# Changing a nanobody's interface with an FAD-binding protein

The target was a bacterial FAD-binding FR-type domain-containing protein.

Target sequence: MPTLKVHNIVFLHDDLFELQLEKGGLSFEPGACMALFNGDGDSRPYSISAGTKEDQLRFLIRRVPNGRVSHWLSLRNPGDQVQASDPFGWFRPGRSTPNGERCVFIATGTGIAPFLSYLRSNPAQPPEMCLYGVRHQEDAFALEELECLSGFRLAVSKTAGHDHFHGRVTGLLEQVPLVGSIHYYLCGLDTMIDETSQWLEARGIDYTYIHREIFFYEDEQN

Starting nanobody, numbered sequentially rather than by an antibody scheme: QVQLVESGGGLVQAGGSLRLSCAASGFTDSIKFMNWFRRAPGKEREFVAAILLKQDITFYTDSVQGRFTISRDHAKNTVSLQMNSLRPEDTAVYYCAADAVGGGTDLRYWGQGTRVTVSA

This is the structural model for those sequences.
């Protein structure tokens, strides 16, 4: 298993950070995950948020109090070593056809990470819509970058504001195009994934066009 | 195309141990990830443990870390969950799940479940 040097740790606020690791000659496709280990051999899967041509890896992490891995990662410093797996997973946003696809991205929390990796790798092929749900607006990763997308909508469930939808991201679903050739990519909280999948299928979308990241998110808080 | 059969459940006293097994059959070469989930009475199904088969990397929910061990027997095409230091809150139906990739579609297959009861 590779050991990767920490380039930087950038906190969005107290409990949310981006971990930046050396790339170590690794290659990956957007949607890939890596297992990151603490000093005791515990591990968690994290989606790569970096574009495929960046010189480093990036991971969006929620620090969970007393969490075995996320807390340990939050205490790293530049120059520290982190053990990681090779890239793995099969979630491939935007990759259903060789020449591109029509797609919709729906994320909550750190589940935005695989979509950021896609966007940073394929800037000329944006999704038709990107819905991003967070509890508070300050929890949104990469908001300035995402707001450049013409189909981007932010949902903030715990606070009202003027520049976003007040509610859970599933409250925006009636704005999602319902076309049988569109691929829908879901990543984040299990309740969001289940509700969105059921909503799409109830309206005639074939389940083979609904793609879900299937890793657990036990380290993320409500 | 993939069939999963759990075994090894039963009644055990708190502090005891059980070993669950999951036998996979069918198109098992497409399986990338084997999981254990559990459902306690009146609760939602929750993740317990997983193993990434190519790399043998394991993941555990925090409440079982250090007590449960997921492992694969390559010779028997089975995945096991060794459960030690069992507590009454571990009482649940335990499900094996397999994550497979086939024909460009990611699928999750479920077993029927095996019941574990931990008495105080």
């Amino acid at each position: 298993m590779p050991t990767l040097k920490v380039h930087n740790i950038v906190f969005l606020h107290d409990d949310l950070f981006e971990l930046q690791l050396e790339k170590g000659g690794l290659s990956f496709e957007p949607g890939a995950c890596m297992a990151l280990f603490n000093g005791d051999g515990d591990s968690r899967p994290y989606s790569i948020s970096a574009g495929t041509k960046e010189d480093q890896l990036r991971f969006l992490i929620r620090r969970v109090p007393n969490g075995r891995v996320s807390h340990w990662l939050s205490l790293r410093n530049p120059g520290d070593q982190v053990q990681a797996s090779d890239p793995f997973g099969w979630f491939r946003p935007g990759r259903s056809t060789p020449n591109g696809e029509r797609c919709v991205f729906i994320a909550t929390g750190t589940g935005i990470a695989p979509f950021l990796s896609y966007l940073r790798s394929n800037p000329a092929q944006p999704p038709e819509m990107c819905l991003y749900g967070v509890r508070h607006q300050e929890d949104a990763f990469a908001l300035e970058e995402l707001e450049c997308l013409s189909g981007f909508r932010l949902a903030v469930s715990k606070t009202a504001g003027h520049d976003h939808f007040h509610g859970r991201v599933t409250g925006l679903l009636e704005q999602v195009p319902l076309v049988g050739s569109i691929h829908y990519y879901l990543c984040g909280l299990d309740t969001m994934i289940d509700e969105t999948s059921q909503w799409l299928e109830a309206r005639g979308i074939d389940y083979t066009y609904i793609h879900r990241e299937i890793f657990f998110y036990e380290d993320e808080q409500n | 195309q993939v069939q999963l059969v759990e075994s090894g459940g039963g009644l055990v006293q708190a502090g005891g141990s059980l070993r669950l097994s999951c036998a996979a059959s069918g198109f098992t070469d497409s399986i990338k990830f084997m999981n254990w989930f559990r459902r306690a009475p009146g609760k939602e199904r929750e993740f317990v443990a997983a193993i990434l088969l190519k790399q043998d990397i394991t993941f555990y929910t925090d409440s079982v870390q250090g007590r449960f061990t997921i492992s694969r027997d390559h010779a028997k095409n089975t995945v096991s969950l060794q459960m030690n230091s069992l507590r009454p809150e571990d009482t649940a139906v335990y499900y094996c799940a397999a994550d497979a990739v086939g024909g460009g579609t990611d699928l999750r297959y479920w077993g029927q479940g095996t019941r574990v009861t931990v008495s105080a």

All structures and binding changes here came from a model's predictions for each variant, not from measurement.

## CDR2 and its companion loops

Once asparagine in place of Thr58 and tyrosine in place of Phe59 were introduced, the nanobody became a far weaker predicted binder than the starting design, which remained the baseline. Thr58 had made a backbone hydrogen bond to target Ser43, while Phe59 lay against target Ala35, Ser43, Arg44, Pro45 and Phe216. The variant could not be placed reliably. Tyrosine's hydroxyl may have fitted poorly, or asparagine may have supported an extended backbone less well than threonine.

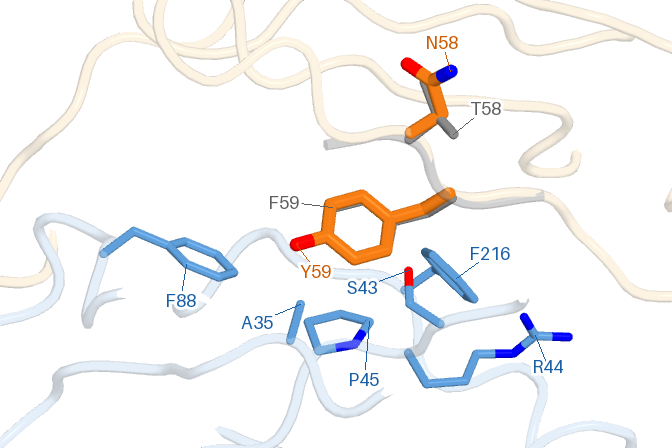
Tyrosine in place of Phe59 and asparagine in place of Thr58 near target Ser43 to Pro45, overlaid on the baseline pose, with old side chains gray, new ones orange and target residues blue. Here and below, any dashes link polar atoms that lie close in one sampled model; the text counts only contacts that most of the models share.

The sequence containing glutamine in place of Lys32 and serine in place of Phe59 was predicted to bind far more loosely than the baseline. Lys32, in CDR1, had rested on target Trp90, and neither new residue had a dependable position. Serine was probably too small and polar to cover the surface beneath the phenyl ring.

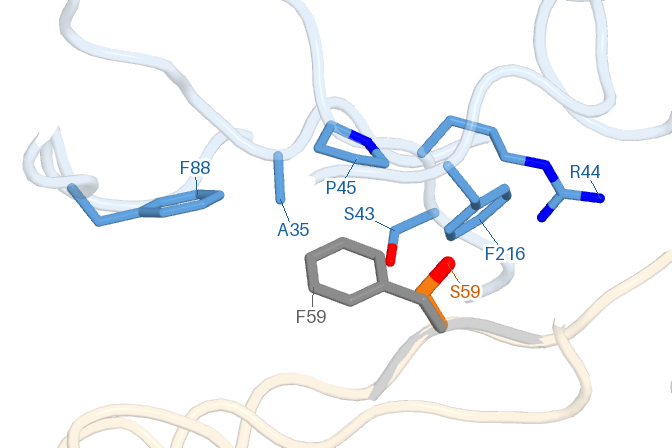
Serine in place of Phe59, overlaid on the baseline pose near target Ala35, Arg44 and Pro45.

The binder bearing phenylalanine in place of Gln55 and tyrosine in place of Val101 engaged the target far less tightly in the model than the baseline did. Gln55 had only grazed target Ser85 to Phe88, and Val101, in CDR3, had no consistent partner. These sparse contacts did not explain the loss, and the variant's placement was uncertain.

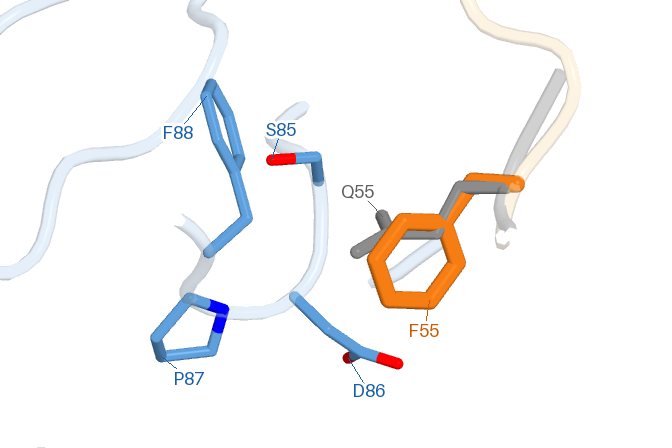
Phenylalanine in place of Gln55, overlaid on the baseline pose beside target Ser85 to Phe88.

In silico, phenylalanine in place of Lys32 with aspartate in place of Phe59 lowered affinity sharply. The old contacts, including that of Lys32 with target Trp90, gave way to an ill-defined complex. Burying a carboxylate is costly because it must shed water, so aspartate plausibly clashed with the nonpolar character of target Ala35 and Pro45.

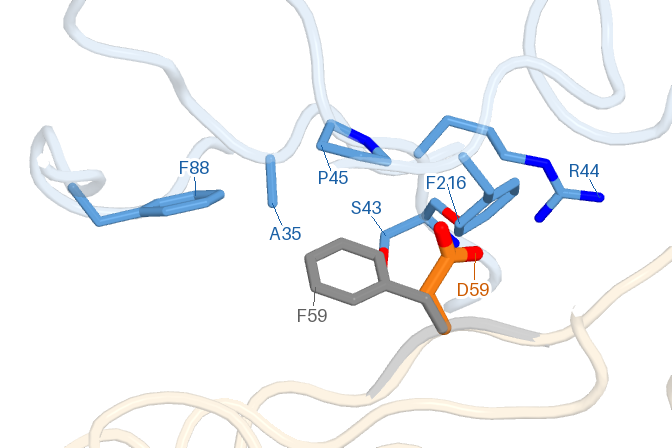
Aspartate in place of Phe59, overlaid on the baseline pose near target Ala35, Arg44 and Pro45.

With valine in place of Phe59 and serine in place of Thr105, the nanobody became a much weaker predicted binder, with no clear docking arrangement. Thr105 had made no lasting contact, so suspicion fell on the lost ring. Valine is hydrophobic, but was perhaps too short to span target Ala35 and Pro45.

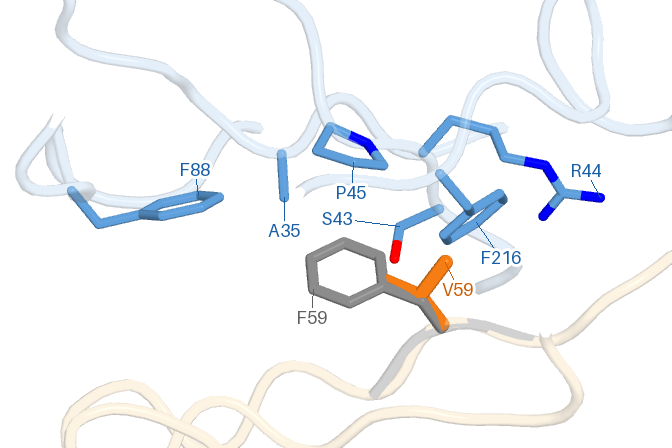
Valine in place of Phe59, overlaid on the baseline pose near target Ala35, Pro45 and Phe216.

The sequence containing asparagine in place of Ile57 and tyrosine in place of Asp99 bound more loosely in the model. Ile57 had brushed target Met1, Ala35, Phe37, Ser43 and Ser85, and Asp99 had just reached target Trp90. An amide may have suited the largely nonpolar surroundings of Ile57 poorly, though the new complex was too uncertain to tell.

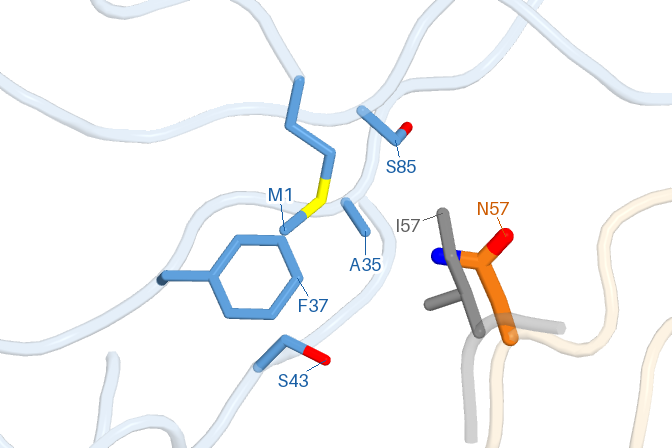
Asparagine in place of Ile57, near target Met1, Phe37 and Ser85.

The binder bearing tyrosine in place of Phe33 and arginine in place of Leu52 was predicted to engage the target far less tightly than the baseline. Phe33 had lacked a regular partner, whereas Leu52 had leaned on target Phe88. No trustworthy arrangement emerged, possibly because a long, charged side chain disrupted that hydrophobic pairing.

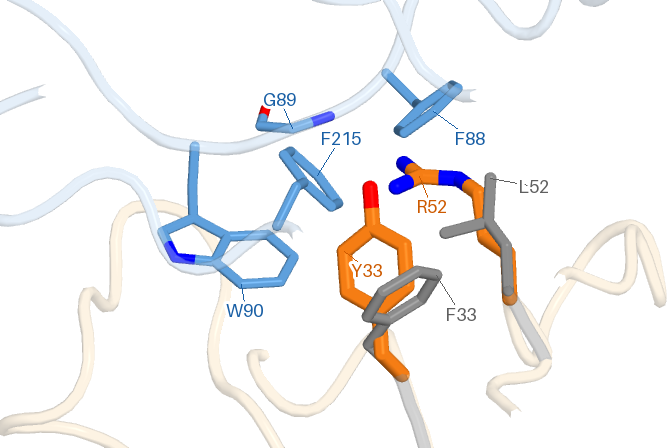
Tyrosine in place of Phe33 and arginine in place of Leu52, overlaid on the baseline pose near target Phe88, Trp90 and Phe215.

In silico, leucine in place of Phe59 with asparagine in place of Asp99 greatly reduced affinity, leaving the binding geometry unresolved. Asp99 had only skimmed target Trp90, so Phe59 seemed the costlier loss. Leucine keeps much of phenylalanine's hydrophobicity but not its flat face, which suggested that shape mattered around target Pro45.

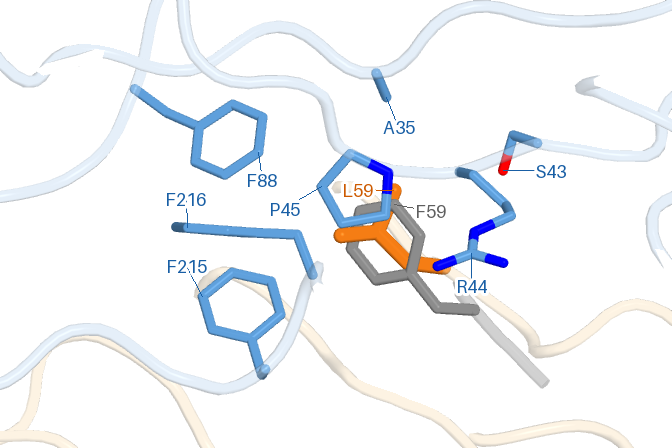
Leucine in place of Phe59, near target Ala35, Arg44 and Pro45.

## CDR3 and the target's C-terminal stretch

Once valine in place of Leu107 and leucine in place of Arg108 were introduced, the nanobody became a far weaker predicted binder. Neither original residue had touched the target consistently, and the variant had no convincing placement, so the contacts offered no explanation.

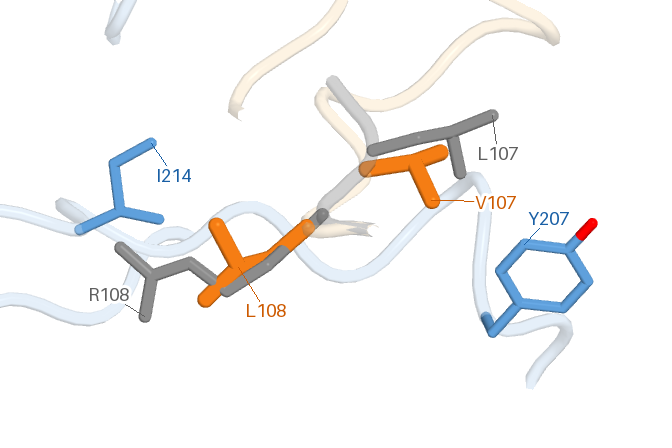
Valine in place of Leu107 and leucine in place of Arg108, overlaid on the baseline pose near target Tyr207 and Ile214.

The sequence containing histidine in place of Thr105 and serine in place of Asp106 was predicted to bind more tightly, and it replaced the starting design as the baseline. Neither old residue had held a stable contact. His105 now rested on target Thr208 and hydrogen-bonded to its backbone, while binder Leu107 settled against target Tyr207. Ser106 found no firm partner. Histidine's longer reach and polar ring may have anchored the loop, although removing aspartate's charge could also have helped.

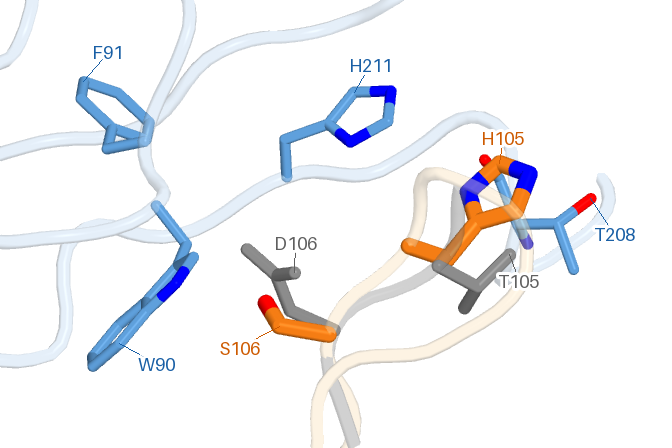
Histidine in place of Thr105 and serine in place of Asp106, near target Trp90, Thr208 and His211.

The binder bearing serine in place of Lys32 and histidine in place of Arg108 engaged the target less tightly in the model than this new baseline did. Ser32 hardly reached target Trp90, where lysine had lain. Arg108 had pressed on target Ile214, close to the like charge of target Arg212, but His108 only grazed the isoleucine. The binder also shifted, pulling His105 off target Thr208 and Leu107 off target Tyr207. Lost packing apparently outweighed any relief of charge repulsion.

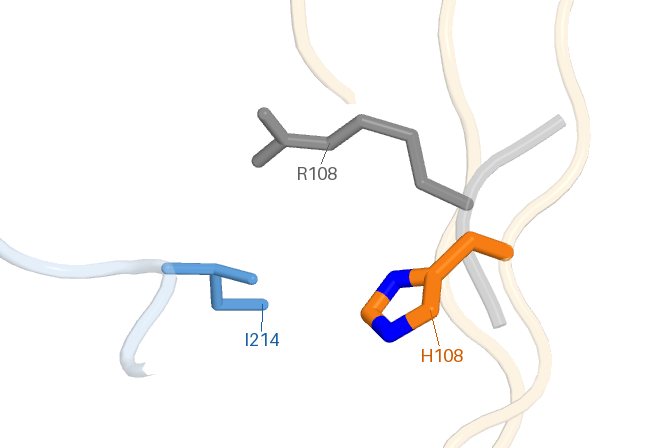
Histidine in place of Arg108, beside target Ile214.

## Across the three loops

In silico, arginine in place of Ile57 with valine in place of Phe59 lowered affinity steeply, and no reliable complex formed. Ile57 had lightly touched target Ala35, Phe37, Ser43 and Ser85, while Phe59 had covered target Ala35 and Ser43 to Pro45. The result again fitted a need for the phenyl ring, though the added charge may have contributed.

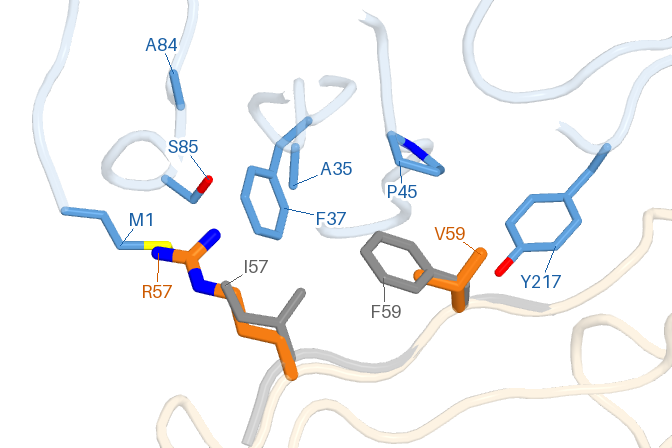
Arginine in place of Ile57 and valine in place of Phe59, overlaid on the baseline pose near target Ala35, Phe37 and Pro45.

Once leucine in place of Lys32 and asparagine in place of His105 were introduced, predicted binding became neither appreciably tighter nor weaker, and the baseline stood. Leu32 kept the contact with target Trp90 and added target Gly89 and Phe215. Asn105 still lay against target Thr208, but hydrogen-bonded instead to target His211 and the backbone of target Tyr207. Binder Ile57 gained packing with target Met1, while binder Leu107 left target Tyr207. Gains and losses may have cancelled.

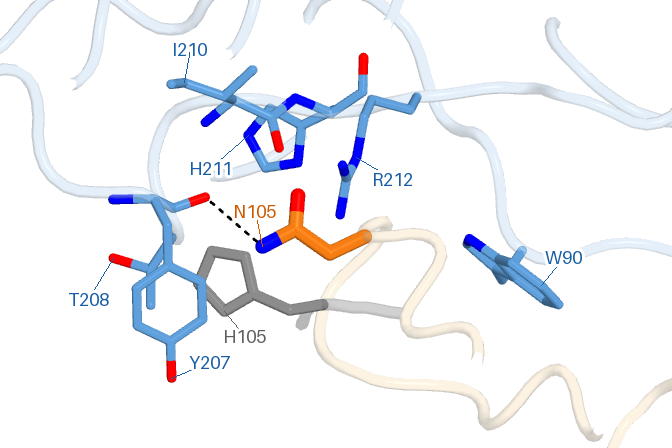
Asparagine in place of His105 near target Tyr207, Thr208 and His211, with the baseline overlaid on the variant's pose.

The sequence containing glutamate in place of Lys32 and tyrosine in place of Leu107 bound more tightly in the model and became the baseline. Both positions kept their partners, Glu32 lying on target Trp90 and Tyr107 on target Tyr207. Elsewhere, binder Ile57 closed onto target Met1 and Phe37, and binder Arg108 hydrogen-bonded to the backbone of target Ile214. Since lysine, leucine and glutamate all lay against the tryptophan, that contact probably depended more on reach than on charge. Pairing two aromatic rings may also have helped, but neither change was tested alone.

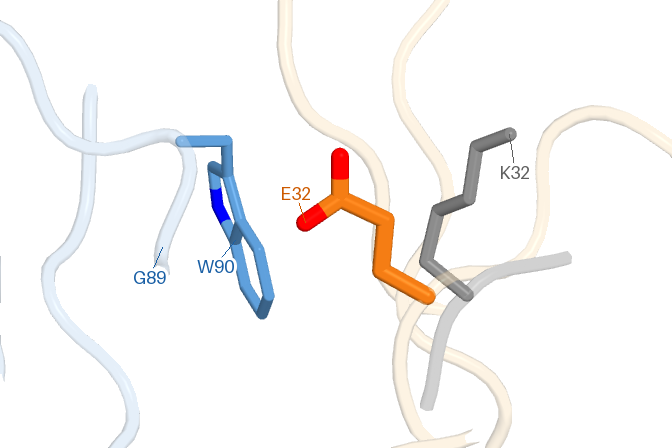
Glutamate in place of Lys32, beside target Gly89 and Trp90.

The binder bearing phenylalanine in place of Gly102 and leucine in place of Ser106 was predicted to engage the target more tightly than that baseline, and both changes were kept. Ser106 had merely brushed target Trp90 and Arg212, whereas Leu106 nestled against target Ile214. This hydrophobic pairing may have outweighed the loss of the hydrogen bond from binder Arg108. Phe102 made no persistent contact, so any contribution was probably indirect, perhaps by making the loop less flexible.

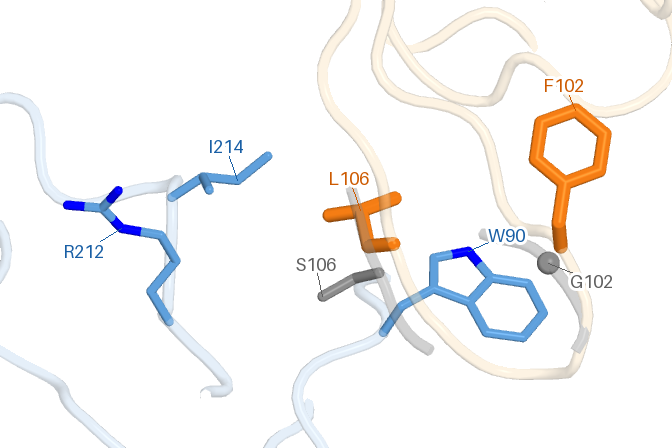
Phenylalanine in place of Gly102 and leucine in place of Ser106, with target Trp90, Arg212 and Ile214.

## The whole interface

That last variant was the best overall, with a confidently modelled interface and far tighter predicted binding than the start. It carried Glu32, Phe102, His105, Leu106 and Tyr107.

Final sequence: QVQLVESGGGLVQAGGSLRLSCAASGFTDSIEFMNWFRRAPGKEREFVAAILLKQDITFYTDSVQGRFTISRDHAKNTVSLQMNSLRPEDTAVYYCAADAVFGGHLYRYWGQGTRVTVSA

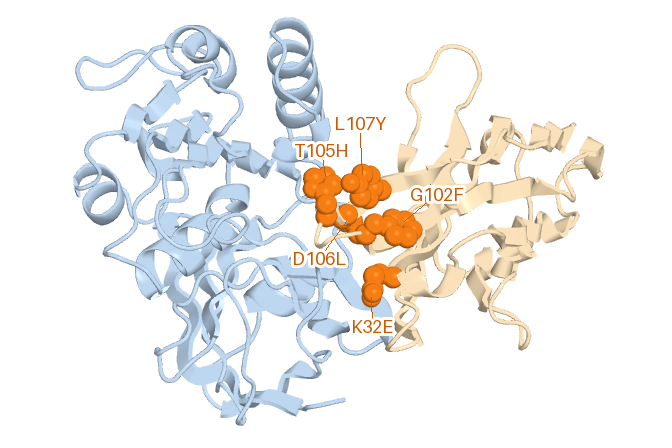
The final complex, with the target pale blue, the binder pale orange and side chains that differ from the start as orange spheres.

The predictions favored preserving CDR2 and the adjoining framework. There, binder Thr58 and Tyr60 made backbone hydrogen bonds to target Ser43 and Arg44, binder Asp62 formed a salt bridge with target Arg44, and binder Gln65 and Gln55 hydrogen-bonded to target Asp42 and the Asp86 backbone, respectively. Nonpolar side chains completed this face: binder Phe59 over target Ala35 and Pro45, binder Ile57 on target Met1, and binder Leu52 and Phe33 on target Phe88.

The predicted gains all involved CDR3. They favored a hydrogen-bonding side chain such as histidine at binder position 105 near target Thr208 and His211, a hydrophobic one at 106 against target Ile214, and an aromatic one at 107 against target Tyr207. Binder positions 32 and 108 appeared to need enough length to reach target Trp90 and Ile214.

Because changes came in pairs, these preferences remained inferences. The predictions argued against short replacements at binder positions 32 and 108, against polar or charged ones for Leu52 and Ile57, and most consistently against replacing Phe59, since every variant without it was predicted to bind far more weakly.